Nanobody design against a DUF302 domain-containing protein

The surface this nanobody covers is mostly helical, with strands and loops alongside, and it mixes nonpolar side chains with polar and charged ones. It belongs to a DUF302 domain-containing protein from Gammaproteobacteria.

Target sequence: MEDKNSISEGRWVRKSSNSVKETADRLLARLDAFPEVMRVARLNQQDIAKLSGEEVNPTECLLIQNTTLVGKLLSANLEAGFELPVRVFIWQADDGQVWVRCTDIDHLDSAYQLNGADGAIAAINSLLPDWLDYMVAAS

Starting nanobody: EVQLQASGGGLVQAGGSLRLSCAASRSITILIFFGWYRQAPGKQRELVASISSVGRTDYPDSVKGRFAISRDNAENTVYLQMNSLKPEDTAVYYCNTVNRRFEEFWGQGTQVTVSS

Predicted starting complex, target first:
Amino acid sequence: MEDKNSISEGRWVRKSSNSVKETADRLLARLDAFPEVMRVARLNQQDIAKLSGEEVNPTECLLIQNTTLVGKLLSANLEAGFELPVRVFIWQADDGQVWVRCTDIDHLDSAYQLNGADGAIAAINSLLPDWLDYMVAAS
Amino acid sequence: EVQLQASGGGLVQAGGSLRLSCAASRSITILIFFGWYRQAPGKQRELVASISSVGRTDYPDSVKGRFAISRDNAENTVYLQMNSLKPEDTAVYYCNTVNRRFEEFWGQGTQVTVSS
């Protein structure tokens, strides 16, 4: 029997060695080295679900926004704004495994014709996977 | 501010190899990204290889398995090894880097011409 809903690691998806909270904390600590990245929001989605009476596993969503990325994307194509801010979603699956998934930067580059932003977009495309690796590494 | 000098271009027969160099005016250990791009006449510039500060490399399908990017921090230089070259690889090749402030720096191009 094939598991049609299984998730696997990839460029934008990781297994975390850390709790949901700790995984999120590590991203924010890493971002201290990147002053152009704004910390737009940190959403405790477990707490939000609880407001409607639903109990779910720990889960958080961080919204981050690189000022260079925003400027380059919007200057090239204002419609790309629908893809911002970058989302980093962290959740604990029913088997206890913590996962991380973030916005697919390859999609932004291909869908919005971001000429003139190639270097910055390529750098962000490279950098997010590195941040994911940092988030999930055992502390 | 970083200045980049790309070199190593030339004429090569199809199936041959060529190694491009991109020398940086400052230490490359503080830079977050290096990329090699190419542009053929009448075409848009395209990324053909990249390497991150932690050594992660990426390639488009058109060159995957044939091109390899590497870095030498002691020499402040990034390389592009191009193997199994095809006439379609003919282009001006540019190197690029990005700092932690996401400022971009570009080298002058070096011509690569692949003859049949």

All structures and outcomes here come from computation, not from experiment. Residues are numbered sequentially along each chain, without an antibody scheme. Each step edits the current lead, the best binder so far, and an edit is carried forward only where stated.

1. The first step puts arginine in place of Phe33, a CDR1 residue resting against the target's Ala122, Ala123 and Ser126. The variant is predicted to bind far less avidly than the current lead. No reliable complex emerges; a long, charged side chain probably suits this small-residue helical patch poorly.

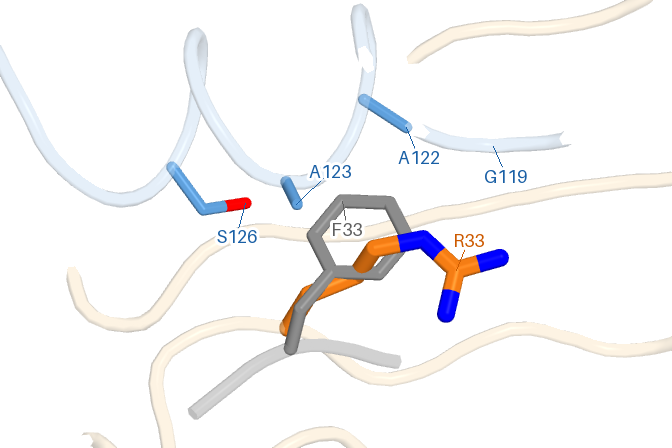
Arginine (orange) in place of Phe33 (gray), with target Ala122, Ala123 and Ser126 in blue. The close-ups each come from a single predicted structure, whose polar contacts are dashed; some don't hold up in repeat predictions, and the text doesn't count them.

2. Tyrosine goes in place of Val54, which touches target Asp130 from CDR2. With this edit introduced, predicted binding improves, and the variant becomes the current lead. The ring reaches target Arg30 and Leu127 as well as Asp130, and binder Ile32 now meets target Leu127. The larger side chain seems to cover surface that valine cannot.

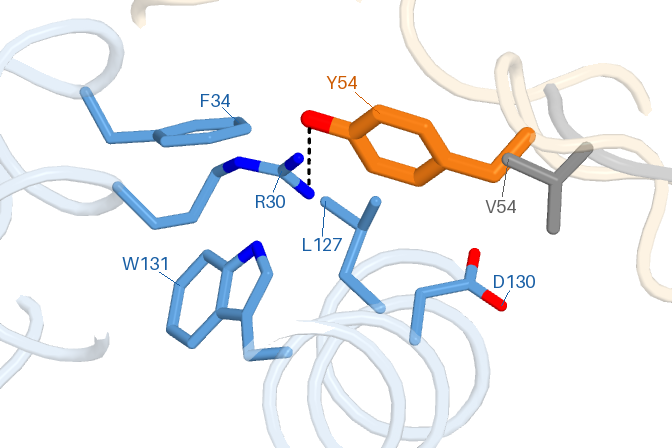
Tyrosine in place of Val54, with target Arg30, Leu127 and Asp130.

3. This step pairs isoleucine in place of Arg56 with phenylalanine in place of Asn96. In CDR2, Arg56 lies against target Pro129 and forms salt bridges with Asp130 and Asp133; in CDR3, Asn96 grazes target Gly119. The binder's modelled hold loosens greatly. No dependable pose remains. The lost salt bridges are a plausible cause, but the edits cannot be separated.

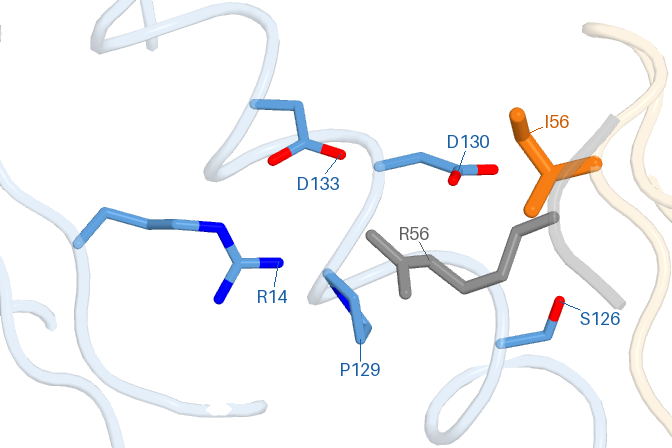
Isoleucine in place of Arg56, with target Pro129, Asp130 and Asp133.

4. Tyrosine goes in place of Ser52, and leucine in place of Arg100. The CDR2 serine hydrogen-bonds to target Asp130, while the CDR3 arginine skims target Ala33, Phe34 and Glu36. The variant is expected to bind far less avidly than the current lead. It cannot be placed with confidence. Tyrosine may crowd the helix, though neither edit is isolated.

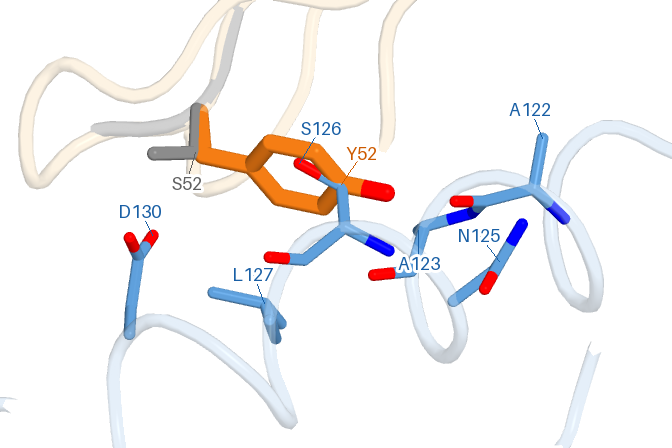
Tyrosine in place of Ser52, laid onto the earlier design's pose, with target Ser126, Leu127 and Asp130.

5. Next comes leucine in place of Phe33, whose ring covers target Ala122, Ala123 and Ser126. When this edit enters the current lead, computed binding is greatly weakened. No trustworthy pose results. Since leucine is also nonpolar, the size and flat face of phenylalanine probably matter.

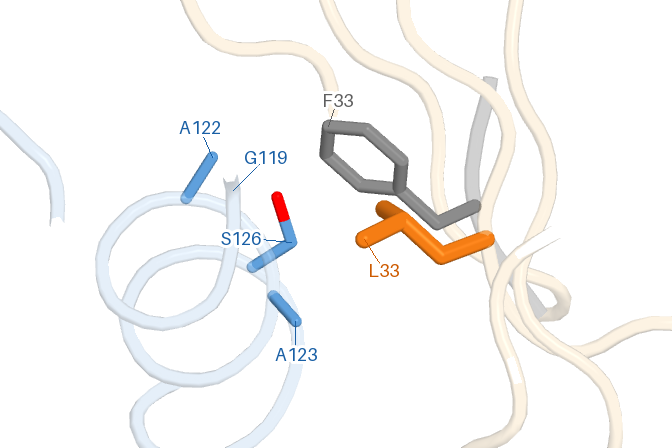
Leucine in place of Phe33, with target Ala122, Ala123 and Ser126.

6. Methionine goes in place of Ser53, a CDR2 residue with no lasting target contact. The predicted hold is about unchanged. Methionine reaches target Phe34, but an added contact does not necessarily bring a gain.

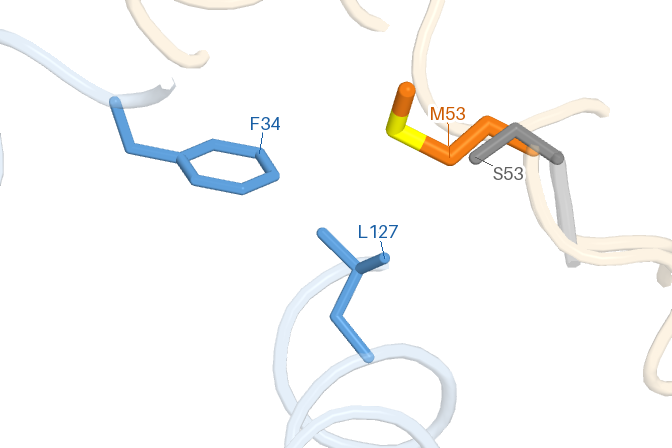
Methionine in place of Ser53, with target Phe34 and Leu127.

7. This step puts histidine in place of Tyr54, which lies against target Arg30, Leu127 and Asp130. The variant is predicted to bind less avidly than the current lead. Histidine hydrogen-bonds to Arg30 and still touches Asp130 but loses Leu127, suggesting that the larger ring's nonpolar contact counts.

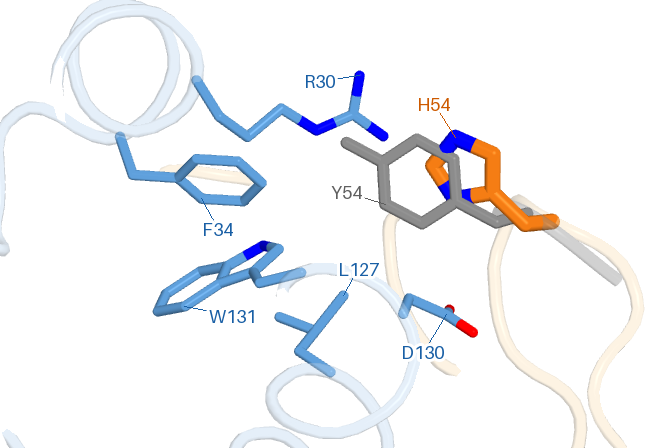
Histidine in place of Tyr54, with target Arg30, Leu127 and Asp130.

8. Alanine goes in place of Arg101, a CDR3 residue that leans on target Glu36 and forms a salt bridge with it. Once the edit is introduced, modelled binding weakens. Alanine only brushes target Glu36 and Thr68; lost charge or lost bulk could be responsible.

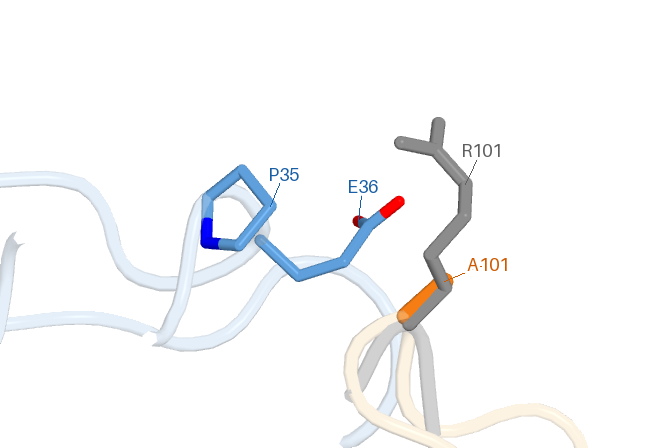
Alanine in place of Arg101, with target Pro35 and Glu36.

9. Now lysine goes in place of Arg101, the partner of target Glu36. The computed hold stays much the same. Lysine, like alanine, scarcely reaches target Glu36 and Thr68, so the contacts do not explain their different outcomes.

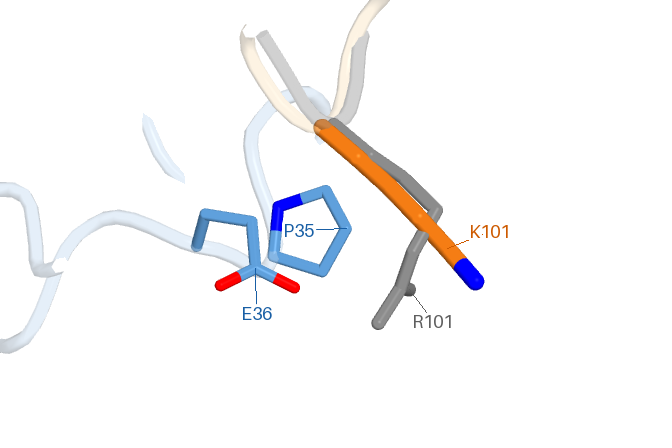
Lysine in place of Arg101, with target Pro35 and Glu36.

10. Tyrosine goes in place of Glu104 in CDR3. The glutamate forms a salt bridge with target Lys72 and a hydrogen bond to the Gly119 backbone, close to the like-charged Asp118. The variant is expected to bind far less avidly than the current lead. No convincing complex forms, probably because a bulky, neutral ring cannot reproduce the carboxylate's bonds.

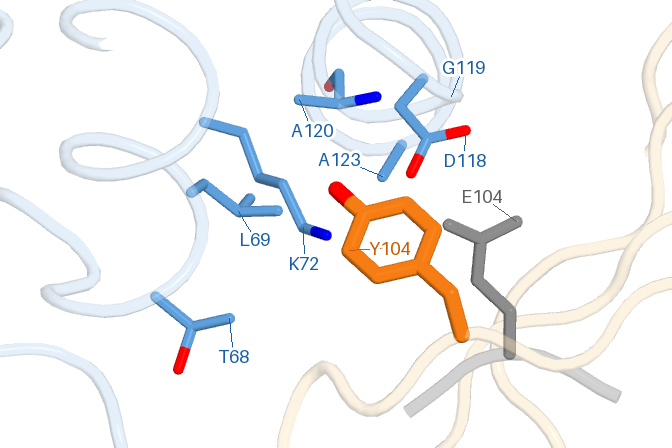
Tyrosine in place of Glu104, with target Lys72, Asp118 and Gly119.

11. This step combines asparagine in place of Ser52, which hydrogen-bonds to target Asp130, with aspartate in place of Glu103, a CDR3 residue without a regular target partner. With both introduced, predicted binding improves, and both are carried forward. Asn52 keeps the Asp130 bond, adds hydrogen bonds to target Ser126 and its backbone, and touches Leu127. Binder Tyr54 also gains packing and a hydrogen bond with target Trp131. Asp103 still has no partner, so Asn52 is the likelier contributor, though it is not isolated here.

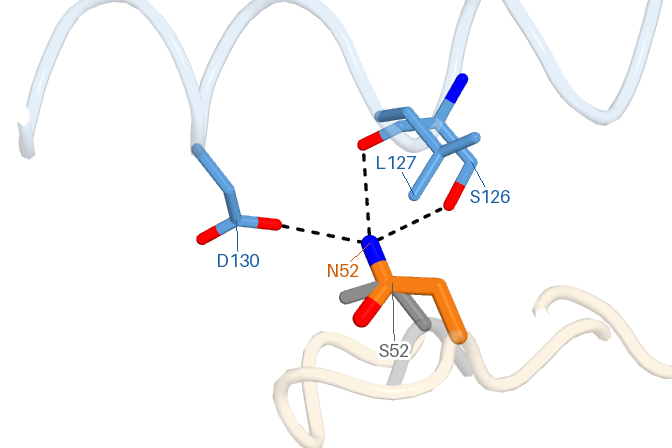
Asparagine in place of Ser52, with target Ser126, Leu127 and Asp130.

12. Aspartate goes in place of Asn96, which grazes target Gly119. The modelled hold is essentially unchanged. Aspartate makes the same glancing contact, probably too slight for its charge to matter.

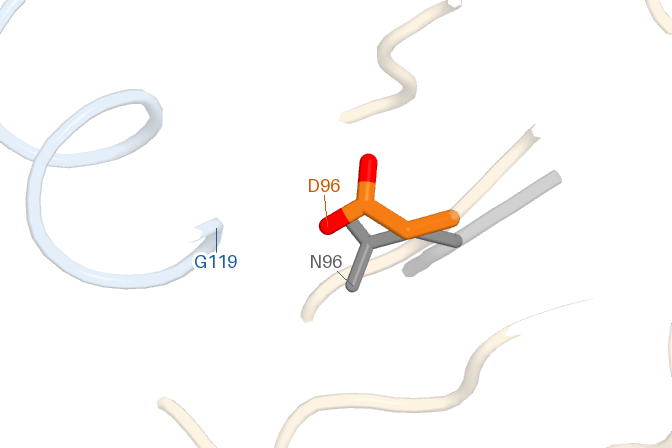
Aspartate in place of Asn96, with target Gly119.

13. Glycine goes in place of Asn52, which bonds to target Ser126 and Asp130 and touches Leu127. The variant is predicted to bind far less avidly than the current lead. Glycine hardly reaches Ser126, and binder Tyr54 loses its Leu127 contact and its hydrogen bonds to target Arg30 and Trp131. A new salt bridge from binder Arg45 to target Asp118 does not compensate. Asparagine appears both to grip the helix and to position the nearby tyrosine.

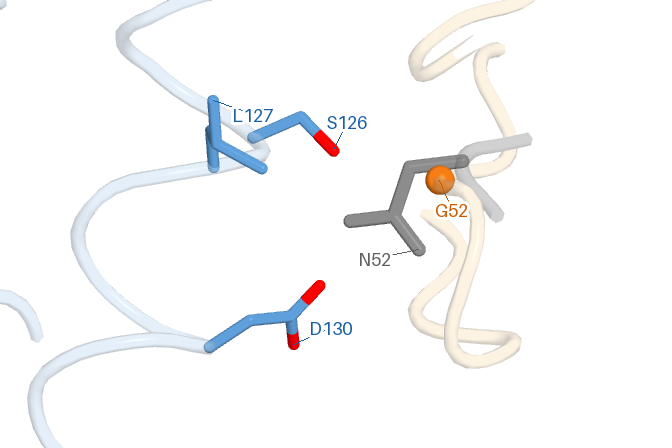
Glycine in place of Asn52, with target Ser126, Leu127 and Asp130.

14. Leucine goes in place of Arg101, which here rests on target Glu36 and makes a backbone hydrogen bond to Thr68. Introducing it leaves computed binding essentially unchanged. Both contacts persist, although binder Arg56 loses its salt bridges. Taken with alanine and lysine, this suggests that position 101 needs bulk more than charge.

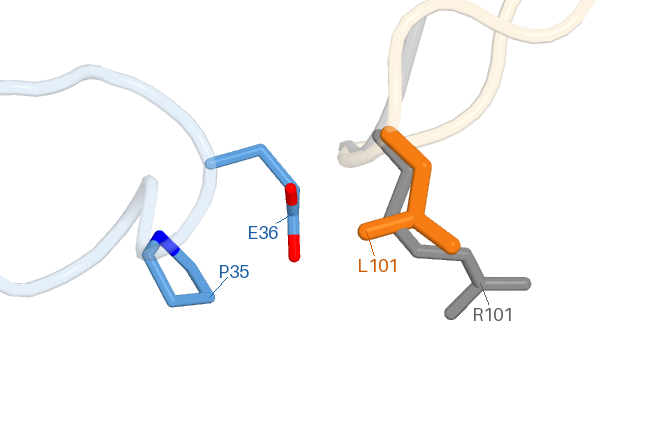
Leucine in place of Arg101, with target Pro35 and Glu36.

15. This step puts glutamate in place of Asp58, a CDR2 residue salt-bridged to target Arg11. The predicted hold tightens, and the edit joins the current lead. The same bridge remains, so the contacts alone do not explain the gain; the longer side chain may reach this loop more comfortably.

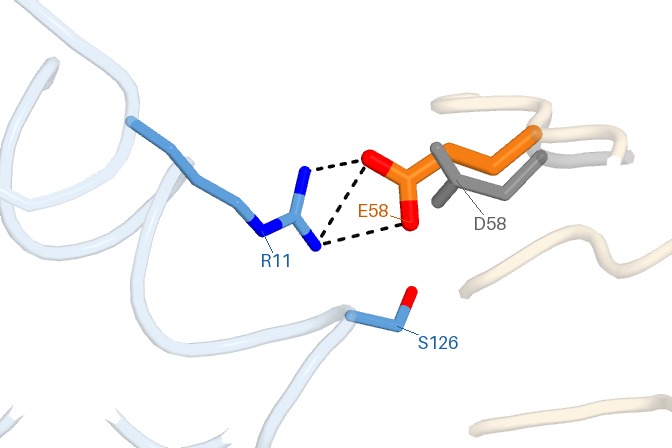
Glutamate in place of Asp58, with target Arg11 and Ser126.

16. Methionine goes in place of Arg100, which skims target Ala33, Phe34 and Pro35. The variant is expected to bind about as well as the current lead. Methionine settles against Ala33 and Phe34, while binder Glu104 loses its packing against target Lys72, changes that may cancel.

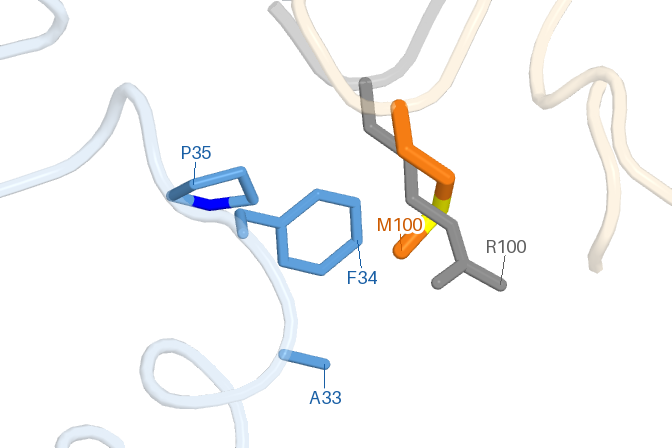
Methionine in place of Arg100, with target Ala33, Phe34 and Pro35.

17. Serine goes in place of Phe102, and isoleucine in place of Glu104. The CDR3 ring nestles among target Phe34, Asn66, Thr68, Ala123, Ile124 and Leu127; the glutamate bonds to target Lys72 and the Gly119 and Ala120 backbone. With both edits introduced, predicted binding is greatly weakened. No reliable pose survives. Lost nonpolar packing, lost polar bonds or both could be the cause.

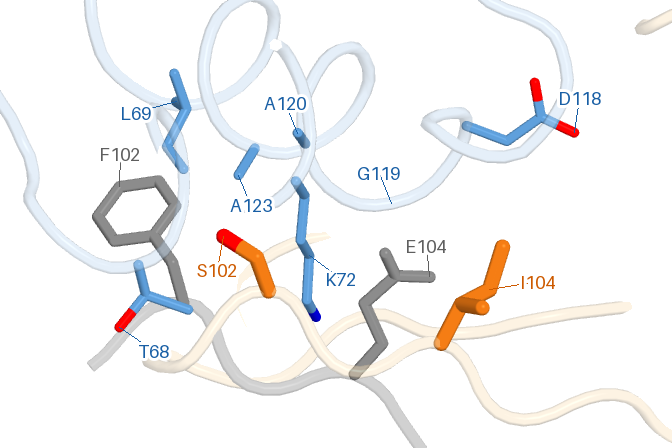
Serine in place of Phe102 and isoleucine in place of Glu104, with target Thr68, Lys72, Gly119 and Ala123.

The best design overall comes from step 15 and is predicted to bind far better than the start. It carries asparagine in place of Ser52, tyrosine in place of Val54, glutamate in place of Asp58 and aspartate in place of Glu103.

Final nanobody: EVQLQASGGGLVQAGGSLRLSCAASRSITILIFFGWYRQAPGKQRELVASINSYGRTEYPDSVKGRFAISRDNAENTVYLQMNSLKPEDTAVYYCNTVNRRFDEFWGQGTQVTVSS

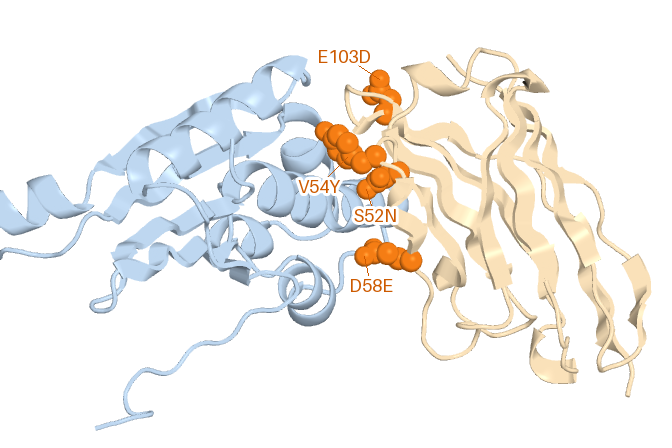
The whole final complex, with the target pale blue, the binder pale orange and the side chains that differ from the start as orange spheres.

Against this target, the predictions favor aromatic rings along the helix, flanked by polar and charged partners. On the binder, that means phenylalanine at 33 over target Ala122 and Ala123, tyrosine at 54 reaching target Leu127 and Trp131, and asparagine at 52 bonding to target Ser126 and Asp130. Glutamates at 58 and 104 suit target Arg11 and Lys72, respectively, and position 101 prefers a sizeable side chain, charged or not. Binder Phe102 and Arg56 look worth keeping for their contacts, although neither is edited alone.

The edits tried singly at binder positions 53, 96 and 100 make little predicted difference. What the predictions disfavor is trading the ring at 33 for a charged or branched side chain, shrinking 52 or 54, cutting 101 down to alanine, and replacing the carboxylate at 104 with a bulky, neutral group.